A proline set in a helix, with an isoleucine and an asparagine about a turn further along, marks this site on a YutD family protein from the Terrabacteria group. The binder is a nanobody of 120 residues. Every structure and every effect on binding described here is computed, and none has been measured.

Target sequence: MIIVNGKVFELVKEYREAFNEQVFREKYTEALDKYDVIVGDISSNILRLKGFTTKDPTSPNYVKNIPDYINESCNYNCPYFILKRVKNNE

Starting nanobody: QVQLQESGGGLVQPGGSLRLSCAASGSTFFLYPYGWYRQAPGKQREQVATIPDDDDTKYADSVKGRFTISRDNAKNTVYLQMNSLKPEDTAVYYCNARDLLPRPGGENSWGQGTQVTVSS

Co-folded model of the target and the binder:
């Protein structure tokens, strides 16, 4: 469980040990607050974060676009991770 | 890796109906296109229906108009409604989640299958 900005995320996919919690917290911005899925990828030793949604199929950030995003962002075998928002504690 | 479990198979008369379910475990249901495949004894496994996302369904010609694939994202479940069943529909039916994420040796997930038998 990762807690950032009052939100709880679960690490649901990690390839090549891409996830580092400290680096993720440093890269996280409030622009990501509106998304329930976050993809991180590492290209040239730089972590990039992109928000995605499971809730709007017409969005350019709909989760079906994740494979294309990862392919565009990095070469084959690029480290990446995927976080899914879980409900906040009551 | 998503884990898949099929259910809803059984014995049915020609012209009957069955609804197959494929329950996905884990929190990764949203990541994958899904499909139903079938394999009769002595034959190669064949694609029956696919649902790459909520509105892009495709069907084998042999089942068009009789079978409907759907998904319930809230229940992490994929369905195959089979109507007007024929003896040639007899097979083990498998659910499949296709892993499109880039990585070496990416692996599709398969369920264990559910038997559908159509006979008098």
């Amino acid at each position: 469980m990762i807690i950032v900005n009052g939100k709880v995320f679960e690490l649901v996919k990690e390839y090549r040990e891409a996830f580092n919690e400290q680096v993720f917290r440093e890269k996280y911005t409030e622009a990501l607050d509106k998304y329930d899925v976050i993809v991180g990828d590492i290209s040239s030793n730089i972590l990039r974060l992109k928000g995605f949604t499971t809730k709007d199929p017409t969005s350019p950030n709909y989760v079906k676009n994740i494979p294309d995003y990862i392919n565009e962002s990095c070469n084959y075998n690029c480290p990446y991770f995927i976080l899914k928002r879980v409900k906040n504690n009551e | 890796q998503v884990q898949l479990q099929e259910s809803g198979g059984g014995l049915v008369q020609p012209g009957g109906s069955l609804r197959l379910s494929c329950a996905a475990s884990g929190s990764t249901f949203f990541l994958y296109p899904y499909g139903w495949y079938r394999q009769a004894p002595g034959k190669q496994r064949e694609q029956v229906a696919t649902i790459p996302d909520d509105d892009d369904t495709k069907y084998a010609d042999s089942v068009k108009g009789r079978f409907t694939i759907s998904r319930d994202n809230a229940k992490n479940t994929v369905y195959l409604q089979m109507n007007s069943l024929k003896p040639e529909d007899t097979a083990v039916y498998y659910c499949n989640a296709r892993d499109l994420l880039p990585r070496p040796g990416g692996e599709n997930s398969w369920g264990q299958g559910t038997q559908v038998t159509v006979s008098s």

Numbering runs sequentially along each chain and follows no antibody scheme. The target's proline is P67, and the site also takes in strand residues V12, K13, Y15, Y80 and I82. All changes are to the nanobody, and each trial is made from, and compared with, the best design so far.

Q: What happens with F30Y in CDR1 and G105Y in CDR3? F30 rests against the target's V37, T54, V63 and K84, while G105 has no steady contact.

A: Computed binding goes down sharply, and no reliable pose emerges. A hydroxyl may be unwelcome in the partly greasy surroundings of position 30, or the loop may need its flexible glycine.

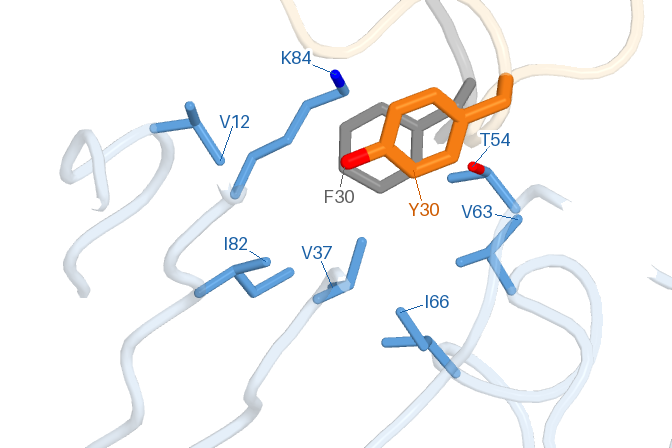
F30Y near the target's V37, T54, V63 and K84, with the old side chain gray, the new one orange and target residues blue. Throughout, dashed lines are the polar contacts of just the one model drawn; the text counts only contacts that most of the models share.

Q: How do T28W in CDR1 and P102L in CDR3 fare? T28 touches the target's V12. P102 lies against its I70 and N71, with a backbone hydrogen bond to Y80.

A: The predicted effect is strongly negative. The binder's placement becomes uncertain, perhaps because tryptophan crowds the strand or leucine alters the loop's shape.

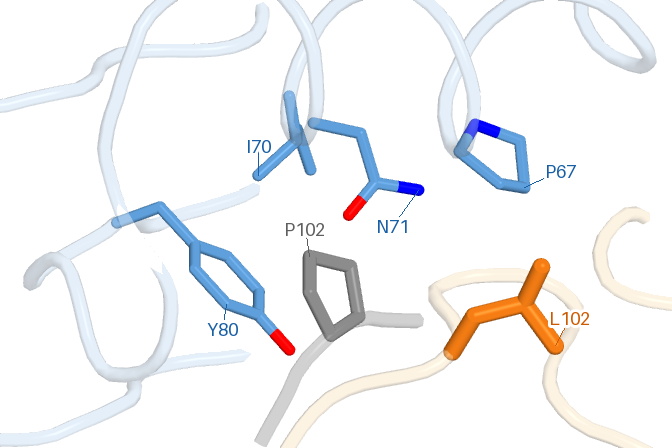
P102L overlaid on the earlier pose, with the target's P67, I70, N71 and Y80.

Q: What does L100G do? This CDR3 leucine leans on the target's P67.

A: It is predicted to diminish binding, and the pose is no longer dependable. Glycine removes the side chain that covered the proline ring and probably loosens the loop too.

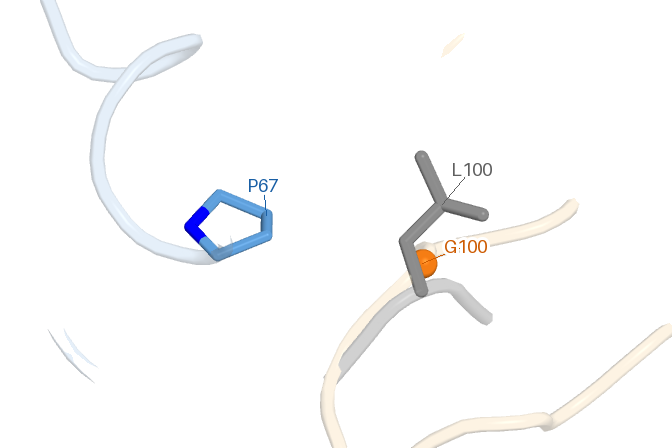
L100G beside the target's P67.

Q: What comes of P52R in CDR2 with L101I and P102R in CDR3? P52 has no steady contact, L101 touches the target's K13, P67 and I82, and P102 meets its I70, N71 and Y80.

A: Computed binding goes up, and all three changes carry forward. R52 forms a salt bridge with the target's D68, and I101 settles against P67, I70 and Y80. R102 touches the target's N71 and Y76, and the backbones of both R102 and L100 hydrogen-bond to N71. In CDR1, S27 gains the target's V12 and L31 its I66. The charge pair and a closer fit along the helix probably help, though no single change can be credited.

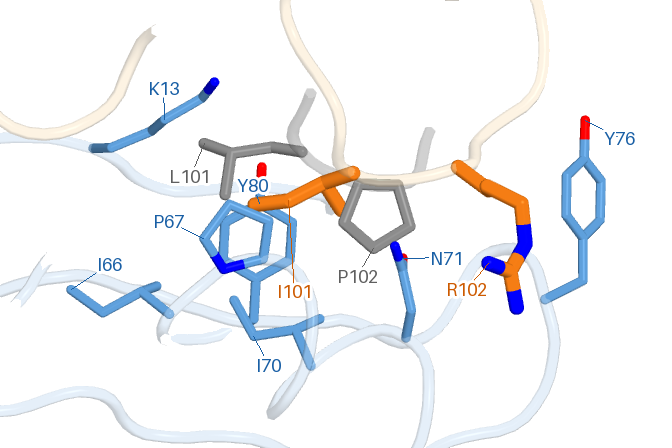
L101I and P102R with the target's P67, I70, N71, Y76 and Y80.

Q: What about L100I with I101V? L100 touches the target's P67 and hydrogen-bonds through its backbone to N71, while I101 contacts P67, I70 and Y80.

A: The pair is predicted to diminish binding greatly, leaving no trustworthy pose. Isoleucine branches next to the backbone, which may hinder the approach of position 100 to the helix, but the valine's share is unresolved here.

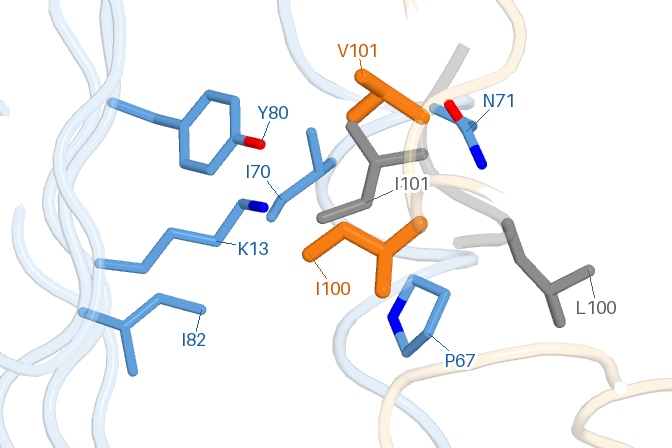
L100I and I101V with the target's P67, I70, N71 and Y80.

Q: What follows from P33G in CDR1 and G106R in CDR3? Neither old residue is in steady contact with the target.

A: The predicted effect is positive, and both changes are kept. The new residues make no steady contact either. The binder's F30 actually leaves the target's V37 and K84, and its Y32 loses a hydrogen bond to K13. The contacts do not explain the gain, which may come from loop shape.

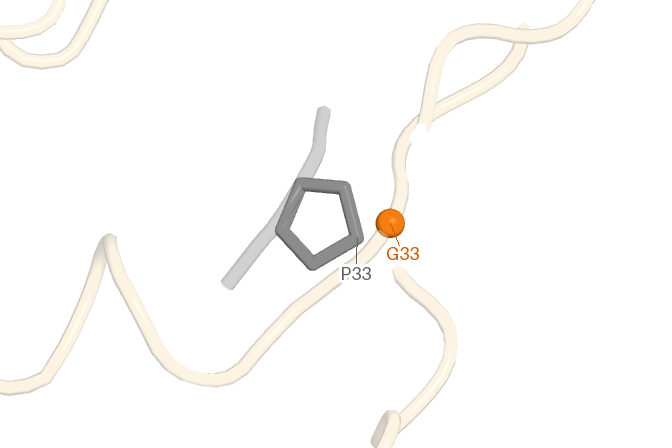
P33G, with no target residue near enough to draw.

Q: Does R98K matter? This CDR3 arginine has no steady partner on the target.

A: Computed binding is essentially unchanged, and R98 stays. Lysine finds no partner either, although the binder's L31 slips off the target's K13. Keeping the positive charge at a position outside the interface plausibly disturbs little.

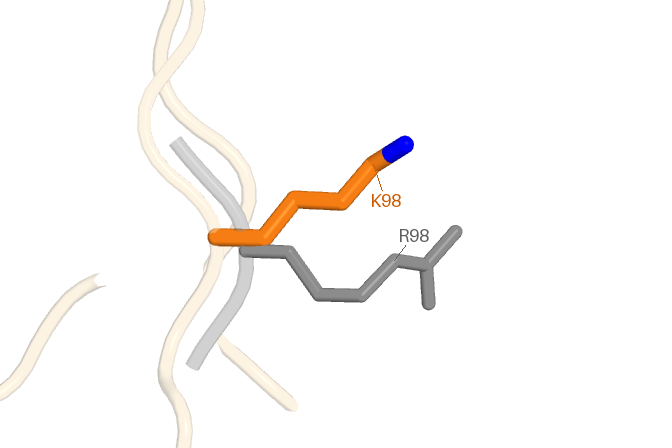
R98K, with no target residue near enough to draw.

Q: How do F30G, Y32W and P104D work out? F30 now sits on the target's V63 and I66, Y32 in CDR1 grazes its K13, and P104 in CDR3 touches its N77.

A: Computed binding goes down steeply, with no settled pose. Stripping the phenyl ring from a hydrophobic patch is a plausible cause, though the other two changes may contribute.

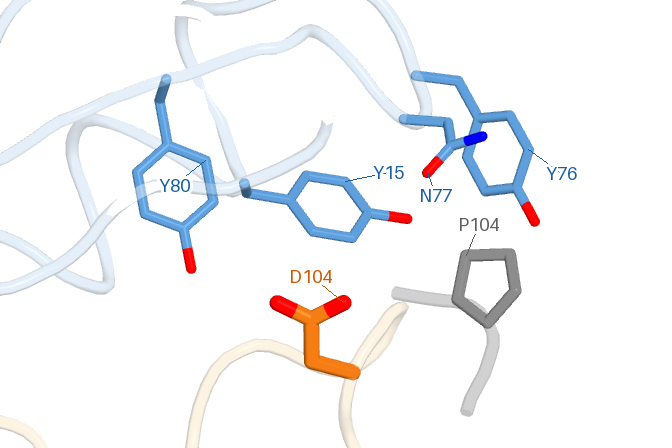
P104D overlaid on the earlier pose, with the target's Y15, Y76, N77 and Y80.

Q: What if F30Y is paired with L100S? F30 contacts the target's V63 and I66, and L100 its P67 and N71.

A: The predicted effect is negative. Both new residues keep the same partners, and the binder's D55 even gains a salt bridge with the target's K64. The likely cost is that polar hydroxyls suit these nonpolar surfaces less well than the original side chains.

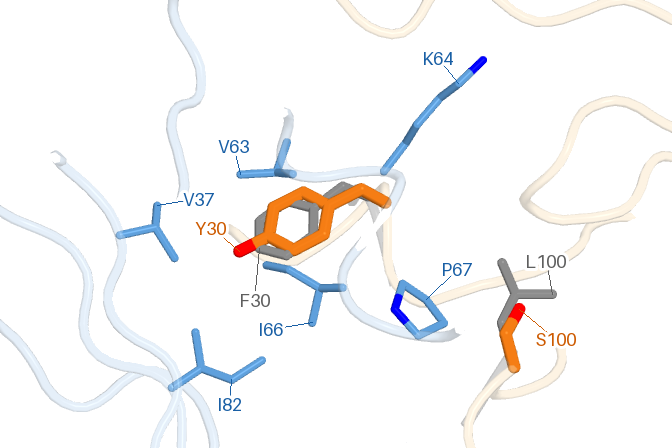
F30Y and L100S with the target's V63, K64, I66 and P67.

Q: What is the effect of S27I with I101E? S27 touches the target's V12, and I101 lies against its P67, I70 and Y80.

A: This trial is predicted to diminish binding severely, and it yields no reliable pose. Glutamate would bring a negative charge onto a hydrophobic patch near the target's acidic D68. That is the likelier problem, although S27I is not tested alone.

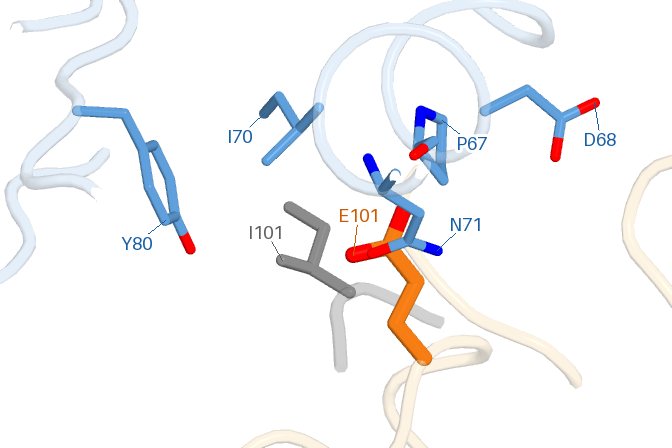
I101E overlaid on the earlier pose, with the target's P67, D68, I70 and Y80.

Q: How does the design respond to S27R, L31F and I101L? S27 touches the target's V12, L31 its K13, I66, P67 and I82, and I101 its P67, I70 and Y80.

A: The predicted effect is large and negative, with the pose left in doubt. Leucine occupied position 101 at the start, so the bulkier CDR1 residues are natural suspects, but the loop around 101 has changed since then.

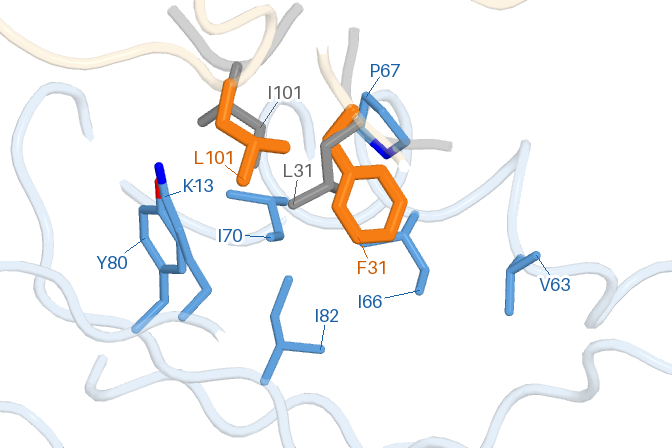
L31F and I101L with the target's K13, I66, P67, I70, Y80 and I82.

Q: What do L31I and D99W bring? L31 touches the target's K13, I66, P67 and I82, and D99 in CDR3 forms a salt bridge with K13.

A: Computed binding goes far down. W99 spreads over the target's K13, P67, I70, Y80 and I82 and hydrogen-bonds to Y80, while I31 retains only K13. The binder's S27 and F30 gain contacts, but its R103 leaves the target's Y15. The new contacts apparently cannot repay the lost charge pair and the weakened packing at position 31.

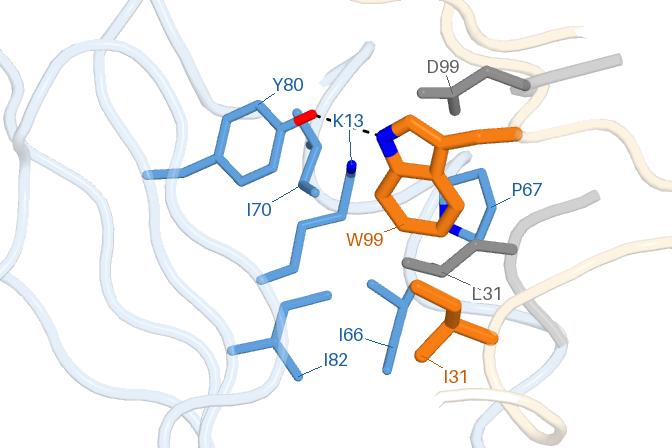
L31I and D99W with the target's K13, P67, I70, Y80 and I82.

Q: What results from F30L with I101V? F30 rests on the target's V63 and I66, and I101 on its P67, I70 and Y80.

A: The predicted effect is heavily negative. V101 keeps the isoleucine's partners, but L30 moves to the target's Y62 and K64, and L31 loses K13. This points toward position 30, where leucine seems unable to stand in for the flat ring.

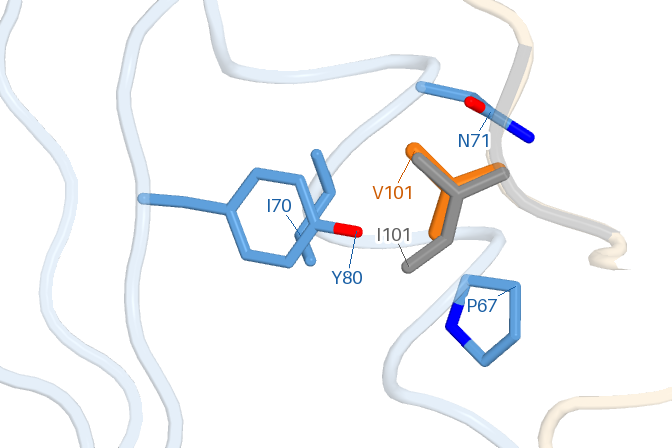
I101V with the target's P67, I70, N71 and Y80.

Q: How about I101Y with R103P in CDR3? I101 contacts the target's P67, I70 and Y80, and R103 lies on its Y15, near the like charge of K13.

A: Computed binding goes down by a wide margin, and the pose shifts. P103 keeps the target's Y15. Y101 reaches K13, I66, P67, I70 and I82, while the binder's L31 loses I66, P67 and I82. The large ring appears to displace L31, although the proline could also bend the loop.

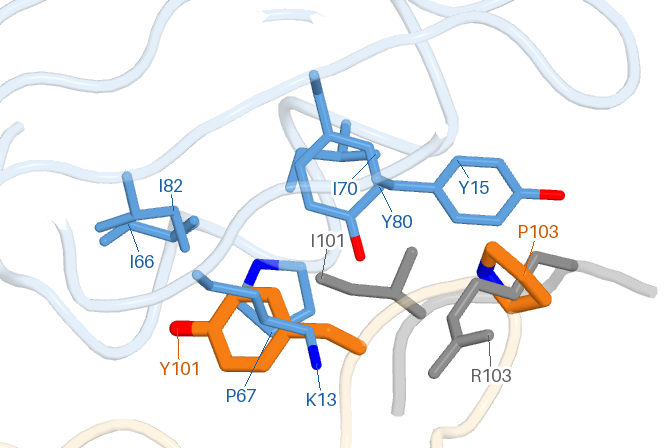
I101Y and R103P with the target's K13, Y15, I66, P67, I70 and I82.

Q: What happens when Y34F in CDR1 accompanies I101V? Y34 has no steady contact, and I101 touches the target's P67, I70 and Y80.

A: The pair is predicted to boost binding and is carried forward. F34 stays off the target, and V101 preserves the isoleucine's contacts. The binder's F30 gains the target's I82, while L31 gives up I66. Valine evidently can fit, which casts suspicion on L100I and F30L in the earlier trials. Whether the gain comes from valine or from F34 remains open.

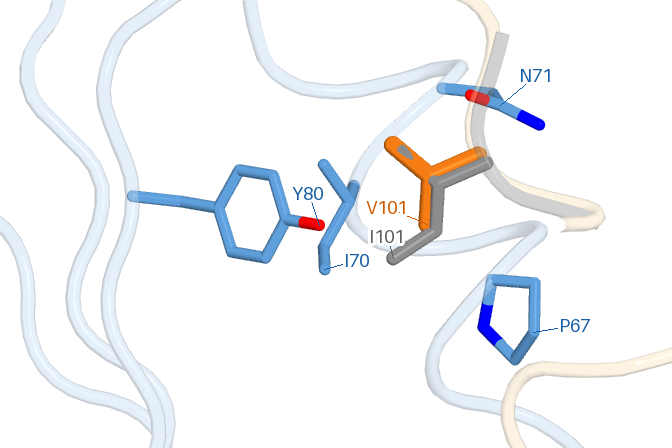
I101V with the target's P67, I70, N71 and Y80.

Q: What does D99G do? The aspartate now only brushes the target's K13 and Y80.

A: It is predicted to diminish binding markedly, and no dependable pose remains. Such light contact hardly explains the loss. An acid near the lysine may still matter, or glycine may leave CDR3 too floppy.

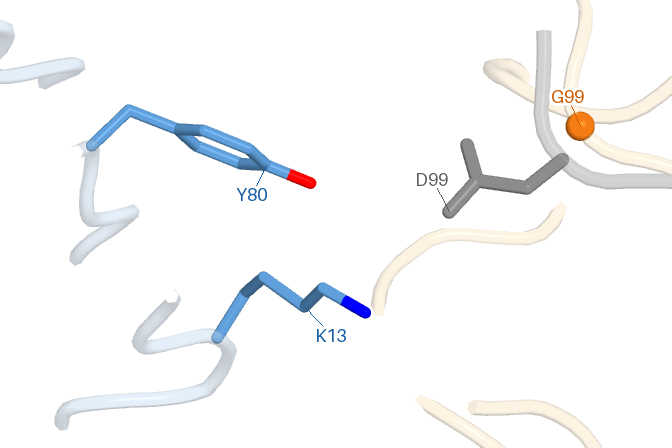
D99G overlaid on the earlier pose, with the target's K13 and Y80.

Q: How does T28D fare? The threonine lies against the target's V12.

A: Computed binding goes down. D28 loses V12 and only skims the target's K13. Threonine's methyl group probably suits the valine better than a carboxylate does.

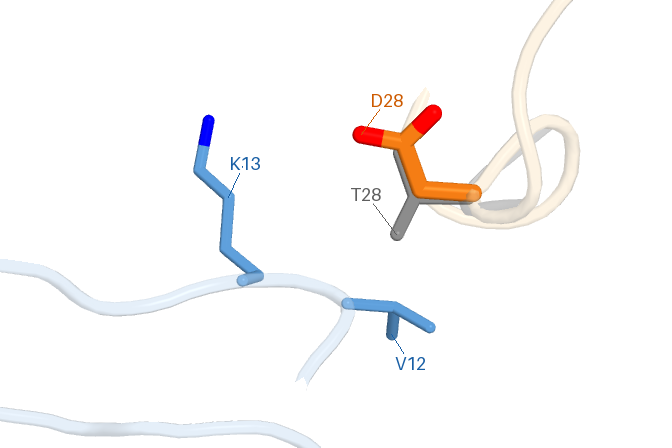
T28D with the target's V12 and K13.

Q: What comes of D99E? The aspartate makes only glancing contact with the target's K13 and Y80.

A: The predicted effect is positive, and the change is kept. E99 forms a salt bridge with the target's K13. Its extra methylene likely gives the same charge the reach it needs.

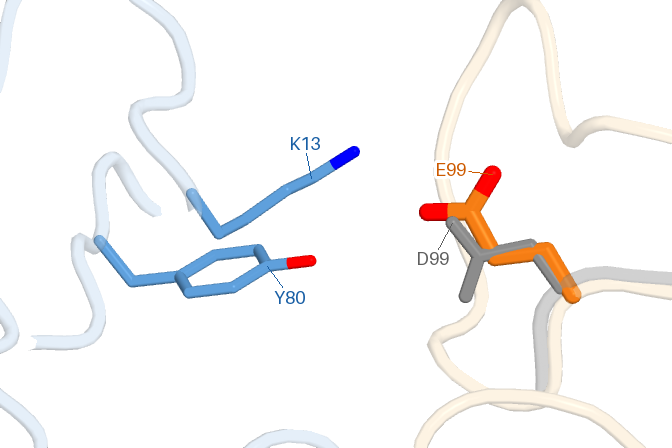
D99E with the target's K13 and Y80.

The best design overall carries P33G, Y34F, P52R, D99E, L101V, P102R and G106R. Its predicted binding is far better than that of the start, and its interface is modelled with confidence.

Final nanobody: QVQLQESGGGLVQPGGSLRLSCAASGSTFFLYGFGWYRQAPGKQREQVATIRDDDDTKYADSVKGRFTISRDNAKNTVYLQMNSLKPEDTAVYYCNARELVRRPGRENSWGQGTQVTVSS

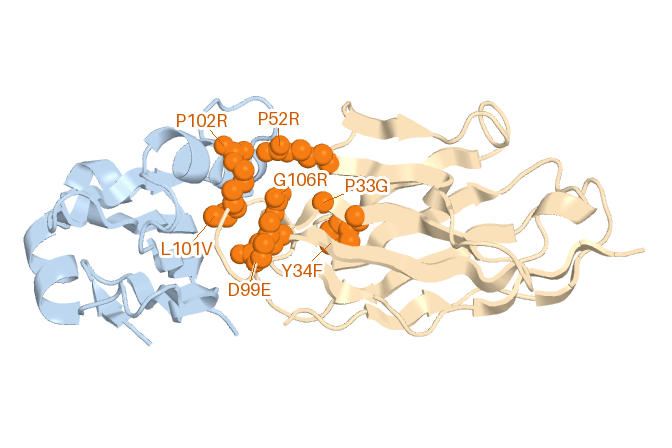
The final complex, with the target pale blue, the binder pale orange and side chains that differ from the start as orange spheres.

The predictions favor a binder with a closely fitted hydrophobic center. That means phenylalanine at 30 against the target's V63, I66 and I82, leucine at 31 against K13 and I82, leucine at 100 on P67, and a compact valine or isoleucine at 101 against P67, I70 and Y80. The backbone at 100 and 102 hydrogen-bonds to the target's N71, and threonine at 28 covers its V12. Around this center, the favored design pairs opposite charges: the binder's E99 with the target's K13, R52 with D68, and D53 with K64.

The predictions argue against glycine at 99 or 100 and aspartate at 28. Less directly, since these came with other changes, they disfavor replacing F30, L31 or L100, putting a charge at 101, and forcing large rings into 99 or 101, even when those rings touch more of the target.